The starting design was a 66-residue minibinder that lay against a metal-dependent hydrolase from Chloroflexota, mainly through its second and third helices and the loop between them.

Target sequence: MQSRAESIAAIRALPAQLREKVAGLTSEQLTAAYNAPEWTIAQNIHHLADTHMVCIRRFKLILTSPSFQFTGYDVNAIAEMPDAKDADIEYSLQILAGLHARWAILLENLSEDDWAKTGIASSPDRPDYSLEDLARLYARHGLNHLQQIQEVLDAMPA

Starting binder sequence: PSISEILRALLRRLEASDASDDGGDSEHRREIIELIIDILGADDLDADNPPYRRRLLRRLLRAIMR

In silico complex, binder last:
């Protein structure tokens, strides 16, 4: 299992890792479907911004509300929206930089009791995810999308 | 049983085996455990995330078959 410290480190590092991975790419390279049916590089970047702002909000709602209930949302439909397909990834990179910097500060200051706090599952057969569970899940979510971007890069024509 | 029920049952078995520390396969077992947790988390928290879920399921199948 990924440790708490490893999760925080991965969360802190992700925005710089994304910038490095996509540095110097053209608008065409960011938006072309080189690895169809998988998402484009731009879609991966915008998706990370869209989903990680939801996750940070979940952290704050769990910390401030003992009755916060998880809800799902349609990330595939969101990834097909015009702004999620756009070549201009800089605003999403800026969103991620700000979100992850504040997220890391929050995580570094949580007590043991805070880490154990849960949101209420959407159904009785699902677990009530703790903040520690969420941090681990979303640290790996960022790493998985870095790999998705790398696979698009690997599929690009020479 | 649903794919999620199957995966939860498999997770319980793998976590029990990992706690006993059977040596040479512990890194491989942990990779499979982490993939199952990621798939269940996506199902539980982001109910309509088929591309991410499909990708994780493919990685899980590769890891199991290795």
């Amino acid at each position: 299992m990924q440790s708490r410290a490893e999760s925080i480190a991965a969360i802190r590092a992700l925005p710089a890792q994304l910038r490095e991975k996509v540095a110097g790419l053209t608008s065409e390279q960011l938006t072309a479907a080189y690895n169809a049916p998988e998402w484009t590089i731009a879609q991966n970047i915008h998706h990370l911004a869209d989903t990680h702002m939801v996750c940070i909000r979940r952290f704050k709602l769990i910390l401030t509300s003992p009755s916060f209930q998880f809800t799902g949302y349609d990330v595939n439909a969101i990834a097909e929206m015009p702004d999620a397909k756009d070549a201009d990834i800089e605003y999403s990179l800026q969103i991620l930089a700000g979100l992850h910097a504040r997220w890391a500060i929050l995580l570094e200051n949580l007590s043991e009791d805070d880490w154990a706090k849960t949101g209420i599952a959407s159904s009785p057969d699902r677990p009530d995810y703790s903040l520690e569970d969420l941090a681990r899940l979303y640290a790996r979510h960022g790493l998985n999308h870095l790999q998705q971007i790398q696979e698009v890069l690997d599929a690009m024509p020479a | 049983p649903s794919i999620s029920e199957i995966l939860r049952a498999l997770l319980r078995r793998l976590e029990a085996s990992d706690a006993s520390d059977d040596g040479g396969d512990s890194e491989h077992r942990r990779e499979i455990i982490e993939l199952i947790i990621d798939i269940l988390g996506a199902d539980d928290l982001d109910a309509d995330n088929p591309p991410y879920r499909r990708r994780l399921l493919r990685r899980l199948l590769r890891a199991i078959m290795r």

On binder helix 2, D38 paired with target R140, D44 engaged target R126 and Y129, and L45 rested against target F70 and Y129. From helix 3, Y52 and R55 met the target helix spanning H141 to E151. All structures and binding changes were computed rather than measured, reflecting a model's assessment of each variant's interface.

Trial 1 changed N to S at position 49, and binding was expected to increase greatly over the starting design. This loop residue moved from target V75 to W39, while binder D46 traded hydrogen bonds to target Y73 and Y138 for a salt bridge with R126. The smaller side chain may have let the loop settle differently. This variant became the parent sequence.

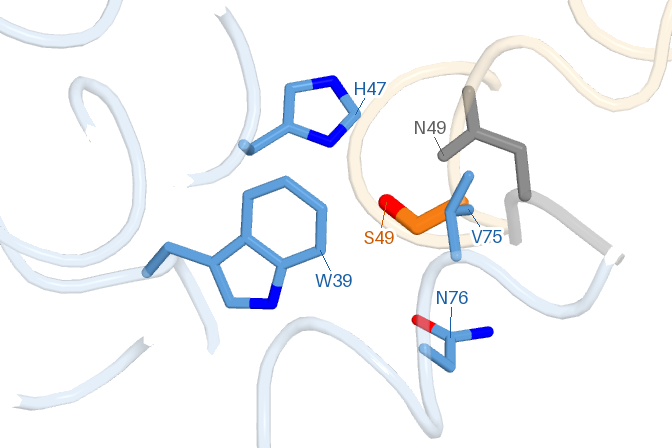
N to S at position 49, with the old side chain gray, the new one orange, and target W39, H47, V75 and N76 blue. Each close-up shows one of several predicted models, with close polar atoms joined by dashes; the description keeps to bonds found in a majority of the models.

In trial 2, the binder bearing P to D at position 50 was predicted to fall far short of the parent sequence. Either residue only grazed target N76, so direct contacts explained little. Proline's rigidity may have helped shape the start of helix 3.

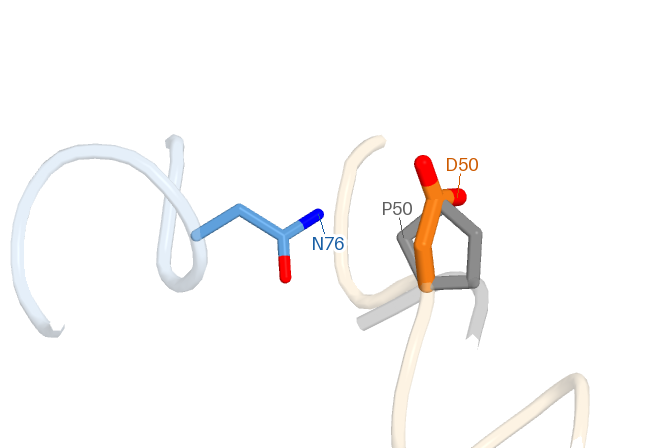
P to D at position 50, beside target N76.

Following I to V at position 37 and D to Q at position 46 in trial 3, predicted binding was far weaker. On helix 2, the shorter valine lost packing against target M1 and L137. In the loop, glutamine hydrogen-bonded to target H141 but gave up G72, Y73 and the R126 salt bridge. Either edit could have been responsible.

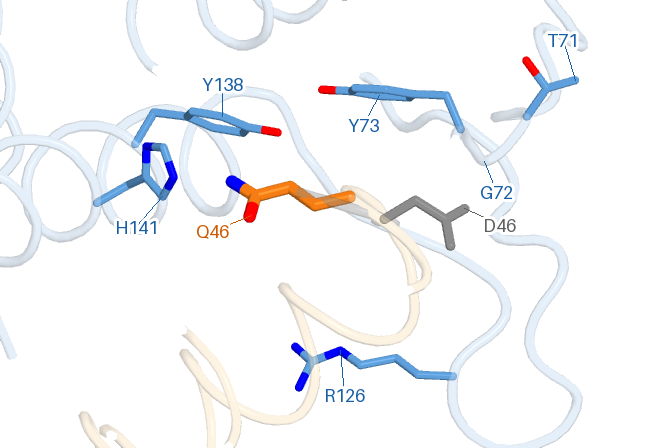
D to Q at position 46, with target G72, Y73, R126 and H141.

Trial 4 combined R to H at position 55 with R to L at position 59, and binding was expected to drop sharply. On helix 3, R55 had paired with target E151, and R59 had hydrogen-bonded to target N144. Neither replacement could be placed reliably, leaving the cause uncertain.

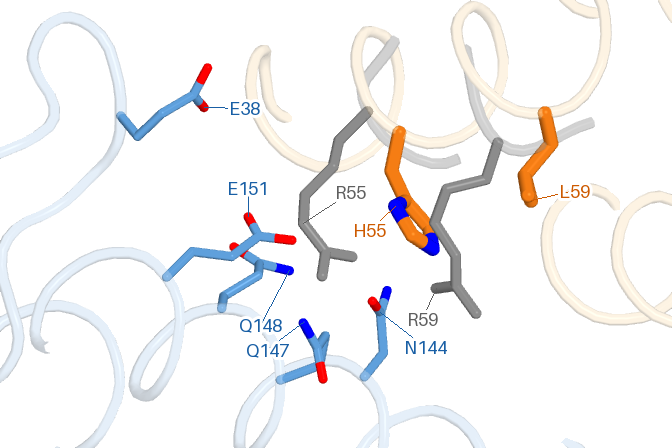
R to H at position 55 and R to L at position 59, near target N144, Q148 and E151.

In trial 5, the binder with Y to T at position 52 was predicted to underperform the parent sequence. Tyrosine had covered target H141, N144 and H145 and hydrogen-bonded to N144, whereas threonine bonded to Q148. A small polar group apparently could not replace the ring's broad contact with this helix.

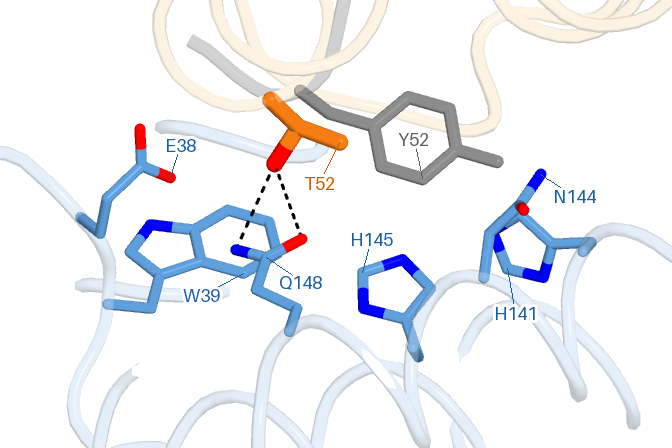
Y to T at position 52, with target H141, N144, H145 and Q148.

After I to E at position 37 and R to W at position 55 in trial 6, the target was modelled as better bound. Glutamate replaced hydrophobic packing with salt bridges to target R136 and R140. Tryptophan spread across target N144, Q147, Q148 and E151, hydrogen-bonding to E151 in place of the salt bridge. Charge pairing and wider packing could each have contributed, and both edits entered the parent sequence.

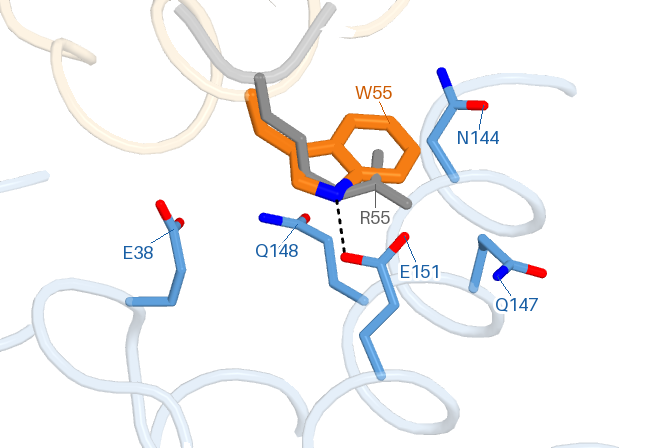
R to W at position 55, with target N144, Q147, Q148 and E151.

Trial 7 changed L to V at position 56, and binding was expected to decrease. Both residues only brushed target N144, which did not explain the loss. Valine's lower helix propensity may have unsettled helix 3.

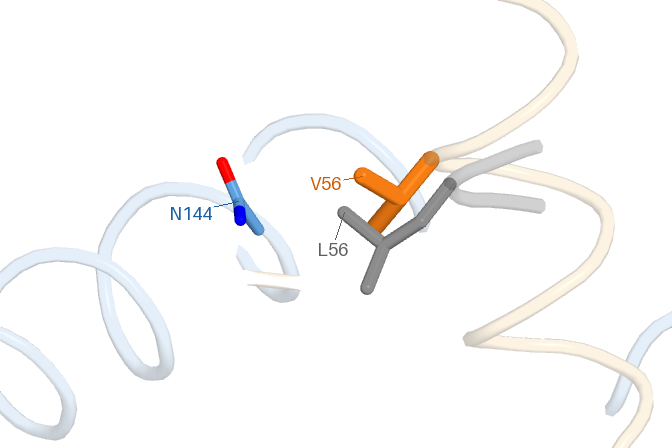
L to V at position 56, beside target N144.

In trial 8, the binder carrying R to K at position 58 was predicted to perform like the parent sequence, which was retained. Lysine lost the salt bridge from helix 3 to target E38, suggesting that this pairing contributed little.

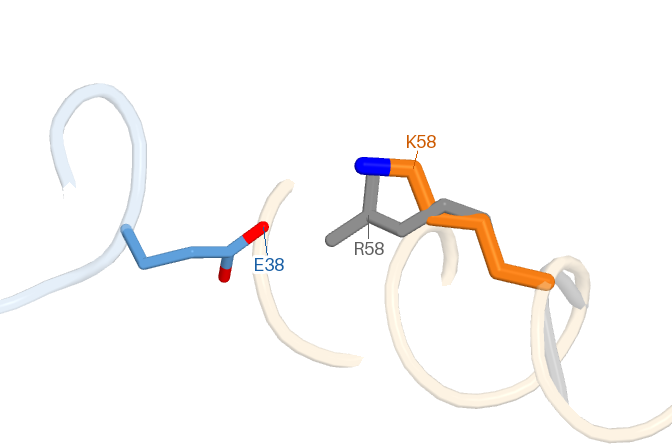
R to K at position 58, beside target E38.

Following D to K at position 44 in trial 9, computed binding was much weaker. Aspartate had formed a salt bridge with target R126 and a hydrogen bond with Y129. Lysine lost both and brought a positive charge near R126, probably repelling this target loop.

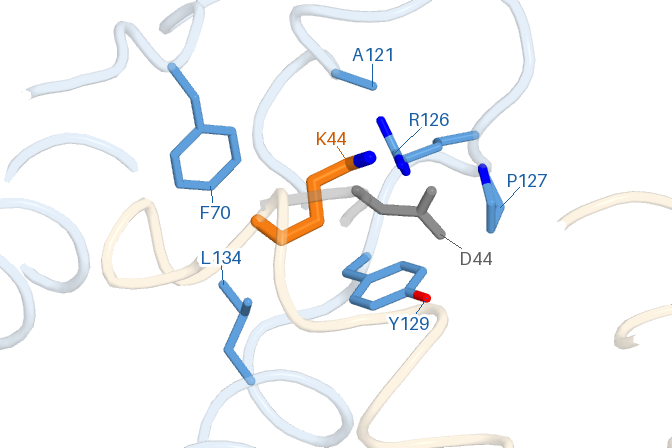
D to K at position 44, with the old binder overlaid on the new pose near target A121, R126 and Y129.

Trial 10 paired L to F at position 40 with D to E at position 44, and binding was expected to decline. Position 40, on helix 2, scarcely reached target Y129 with either residue. Glutamate kept the charge but hydrogen-bonded to target S122 instead of R126 and Y129. Its extra length may have fitted poorly, although the edits were not separated.

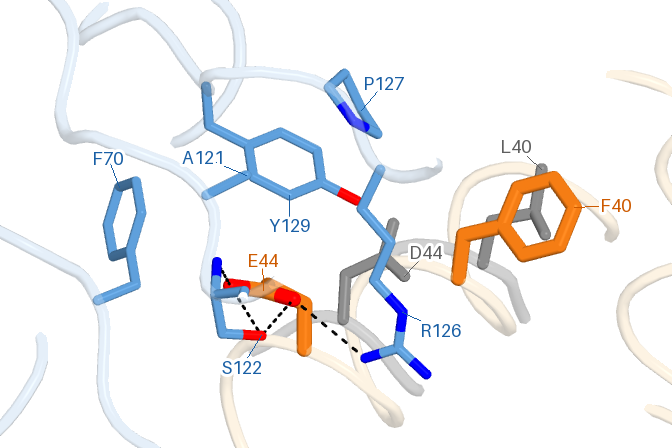
L to F at position 40 and D to E at position 44, near target S122, R126 and Y129.

In trial 11, the binder bearing A to Y at position 47 was predicted to outperform the parent sequence. Alanine had hardly met target G72 and Y73, whereas tyrosine reached from the loop to target L137, Y138 and H141. Covering this helical surface apparently outweighed the polar contacts lost by binder D44 and D46. The edit was carried forward.

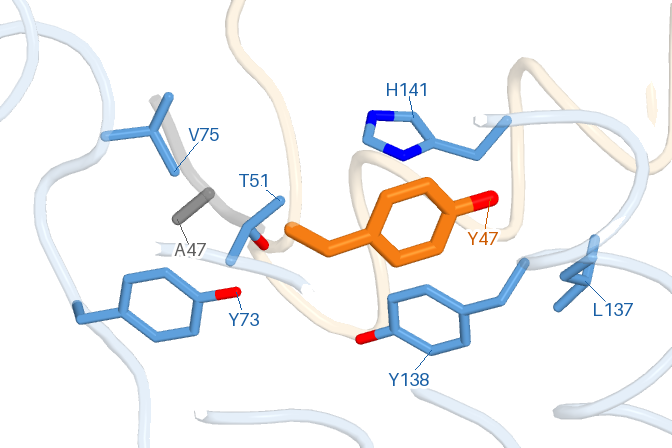
A to Y at position 47, with the old binder overlaid on the new pose near target L137, Y138 and H141.

After E to Y at position 34 in trial 12, the target was modelled as about equally well bound, and the edit was not kept. This helix 2 residue lost its salt bridge to target R140 but still lay against it, adding contacts with target M1 and Q2. The changes may have offset each other.

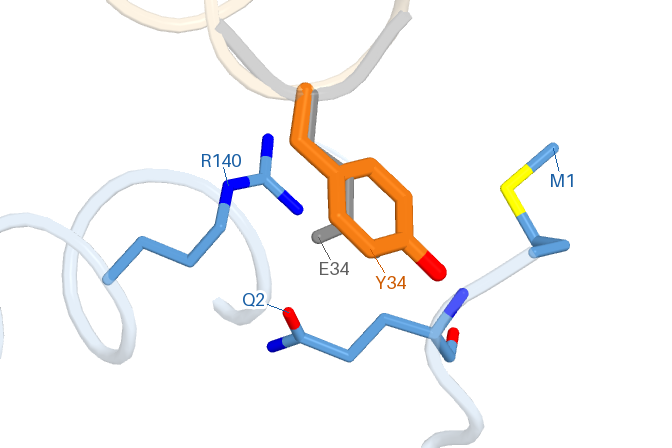
E to Y at position 34, with target M1, Q2 and R140.

Trial 13 repeated P to D at position 50 on the updated parent sequence, and binding was expected to decrease. A backbone hydrogen bond to target N76 appeared, but binder Y47 lost contact with target L137, consistent with proline helping to position the preceding loop.

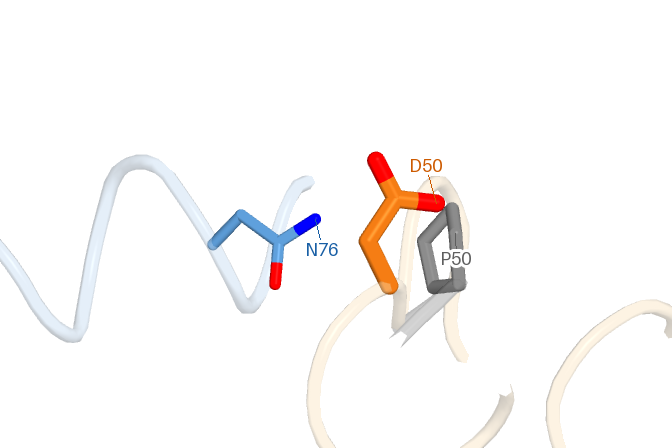
P to D at position 50, near target N76.

In trial 14, the binder with D to E at position 48 and L to H at position 56 was predicted to trail the parent sequence by a wide margin. Loop residue D48 had hydrogen-bonded to target H47, H141 and H145, while the longer glutamate merely skirted V75 and N76. The new histidine leaned on target N144. Leaving the histidine cluster was a plausible cause, though neither edit was tested alone.

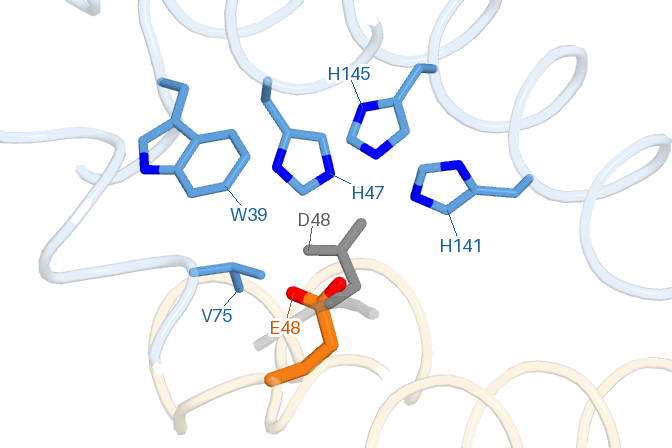
D to E at position 48, with target H47, V75, H141 and H145.

Following D to N at position 44 in trial 15, predicted binding was far poorer. Asparagine preserved the contacts with target R126, P127 and Y129, although binder D43 lost its backbone hydrogen bond to R126. Negative charge near that arginine therefore seemed important, even though D44 formed no salt bridge in this parent sequence.

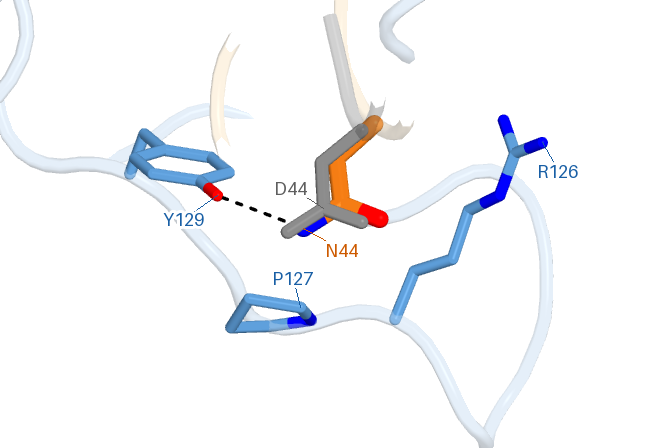
D to N at position 44, with target R126, P127 and Y129.

Trial 16 combined S to R at position 4 with P to D at position 50, and binding was expected to weaken. On helix 1, where serine had made no lasting contact, arginine paired with target D125 but approached the like-charged R126. D50 only grazed target N76. The proline edit, already unfavorable alone, could have accounted for the decline.

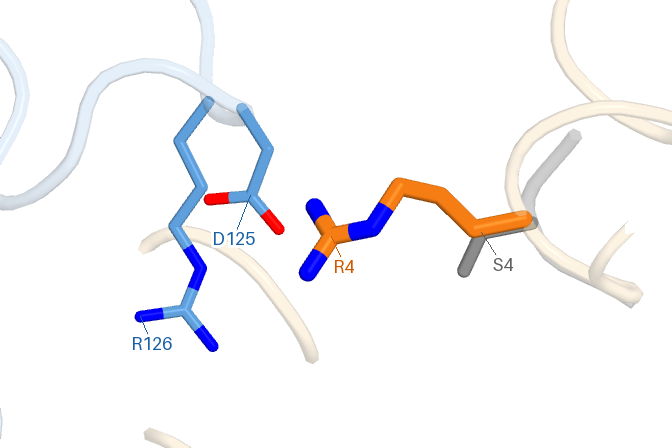
S to R at position 4, with target D125 and R126.

The best design came from trial 11 and was predicted to bind far better than the start, with a confidently modelled interface. It carried I to E at position 37, A to Y at position 47, N to S at position 49 and R to W at position 55.

Final binder sequence: PSISEILRALLRRLEASDASDDGGDSEHRREIIELIEDILGADDLDYDSPPYRRWLLRRLLRAIMR

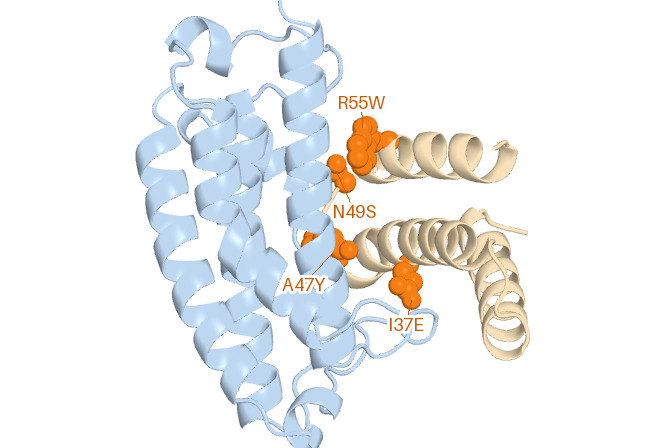
The final complex, with the target pale blue, the binder pale orange and the edited side chains as orange spheres.

Overall, the predictions favored acidic binder residues facing the target's arginines and histidines: E37 and D38 at the R136 and R140 patch, D44 and D46 near R126, and D48 among H47, H141 and H145. They also favored aromatic side chains at binder positions 47, 52 and 55 along the target helix from L137 to E151, supported by serine at 49, proline at 50 and leucine at 56. Evidence for positions 37, 46, 48 and 55 came from paired edits, and for 38 from contacts alone. Positions 34 and 58 each tolerated a replacement. The predictions argued against neutralizing or reversing the charge at 44, shrinking 52, placing aspartate at 50 or valine at 56 and, less certainly, lengthening the aspartates at 44 and 48.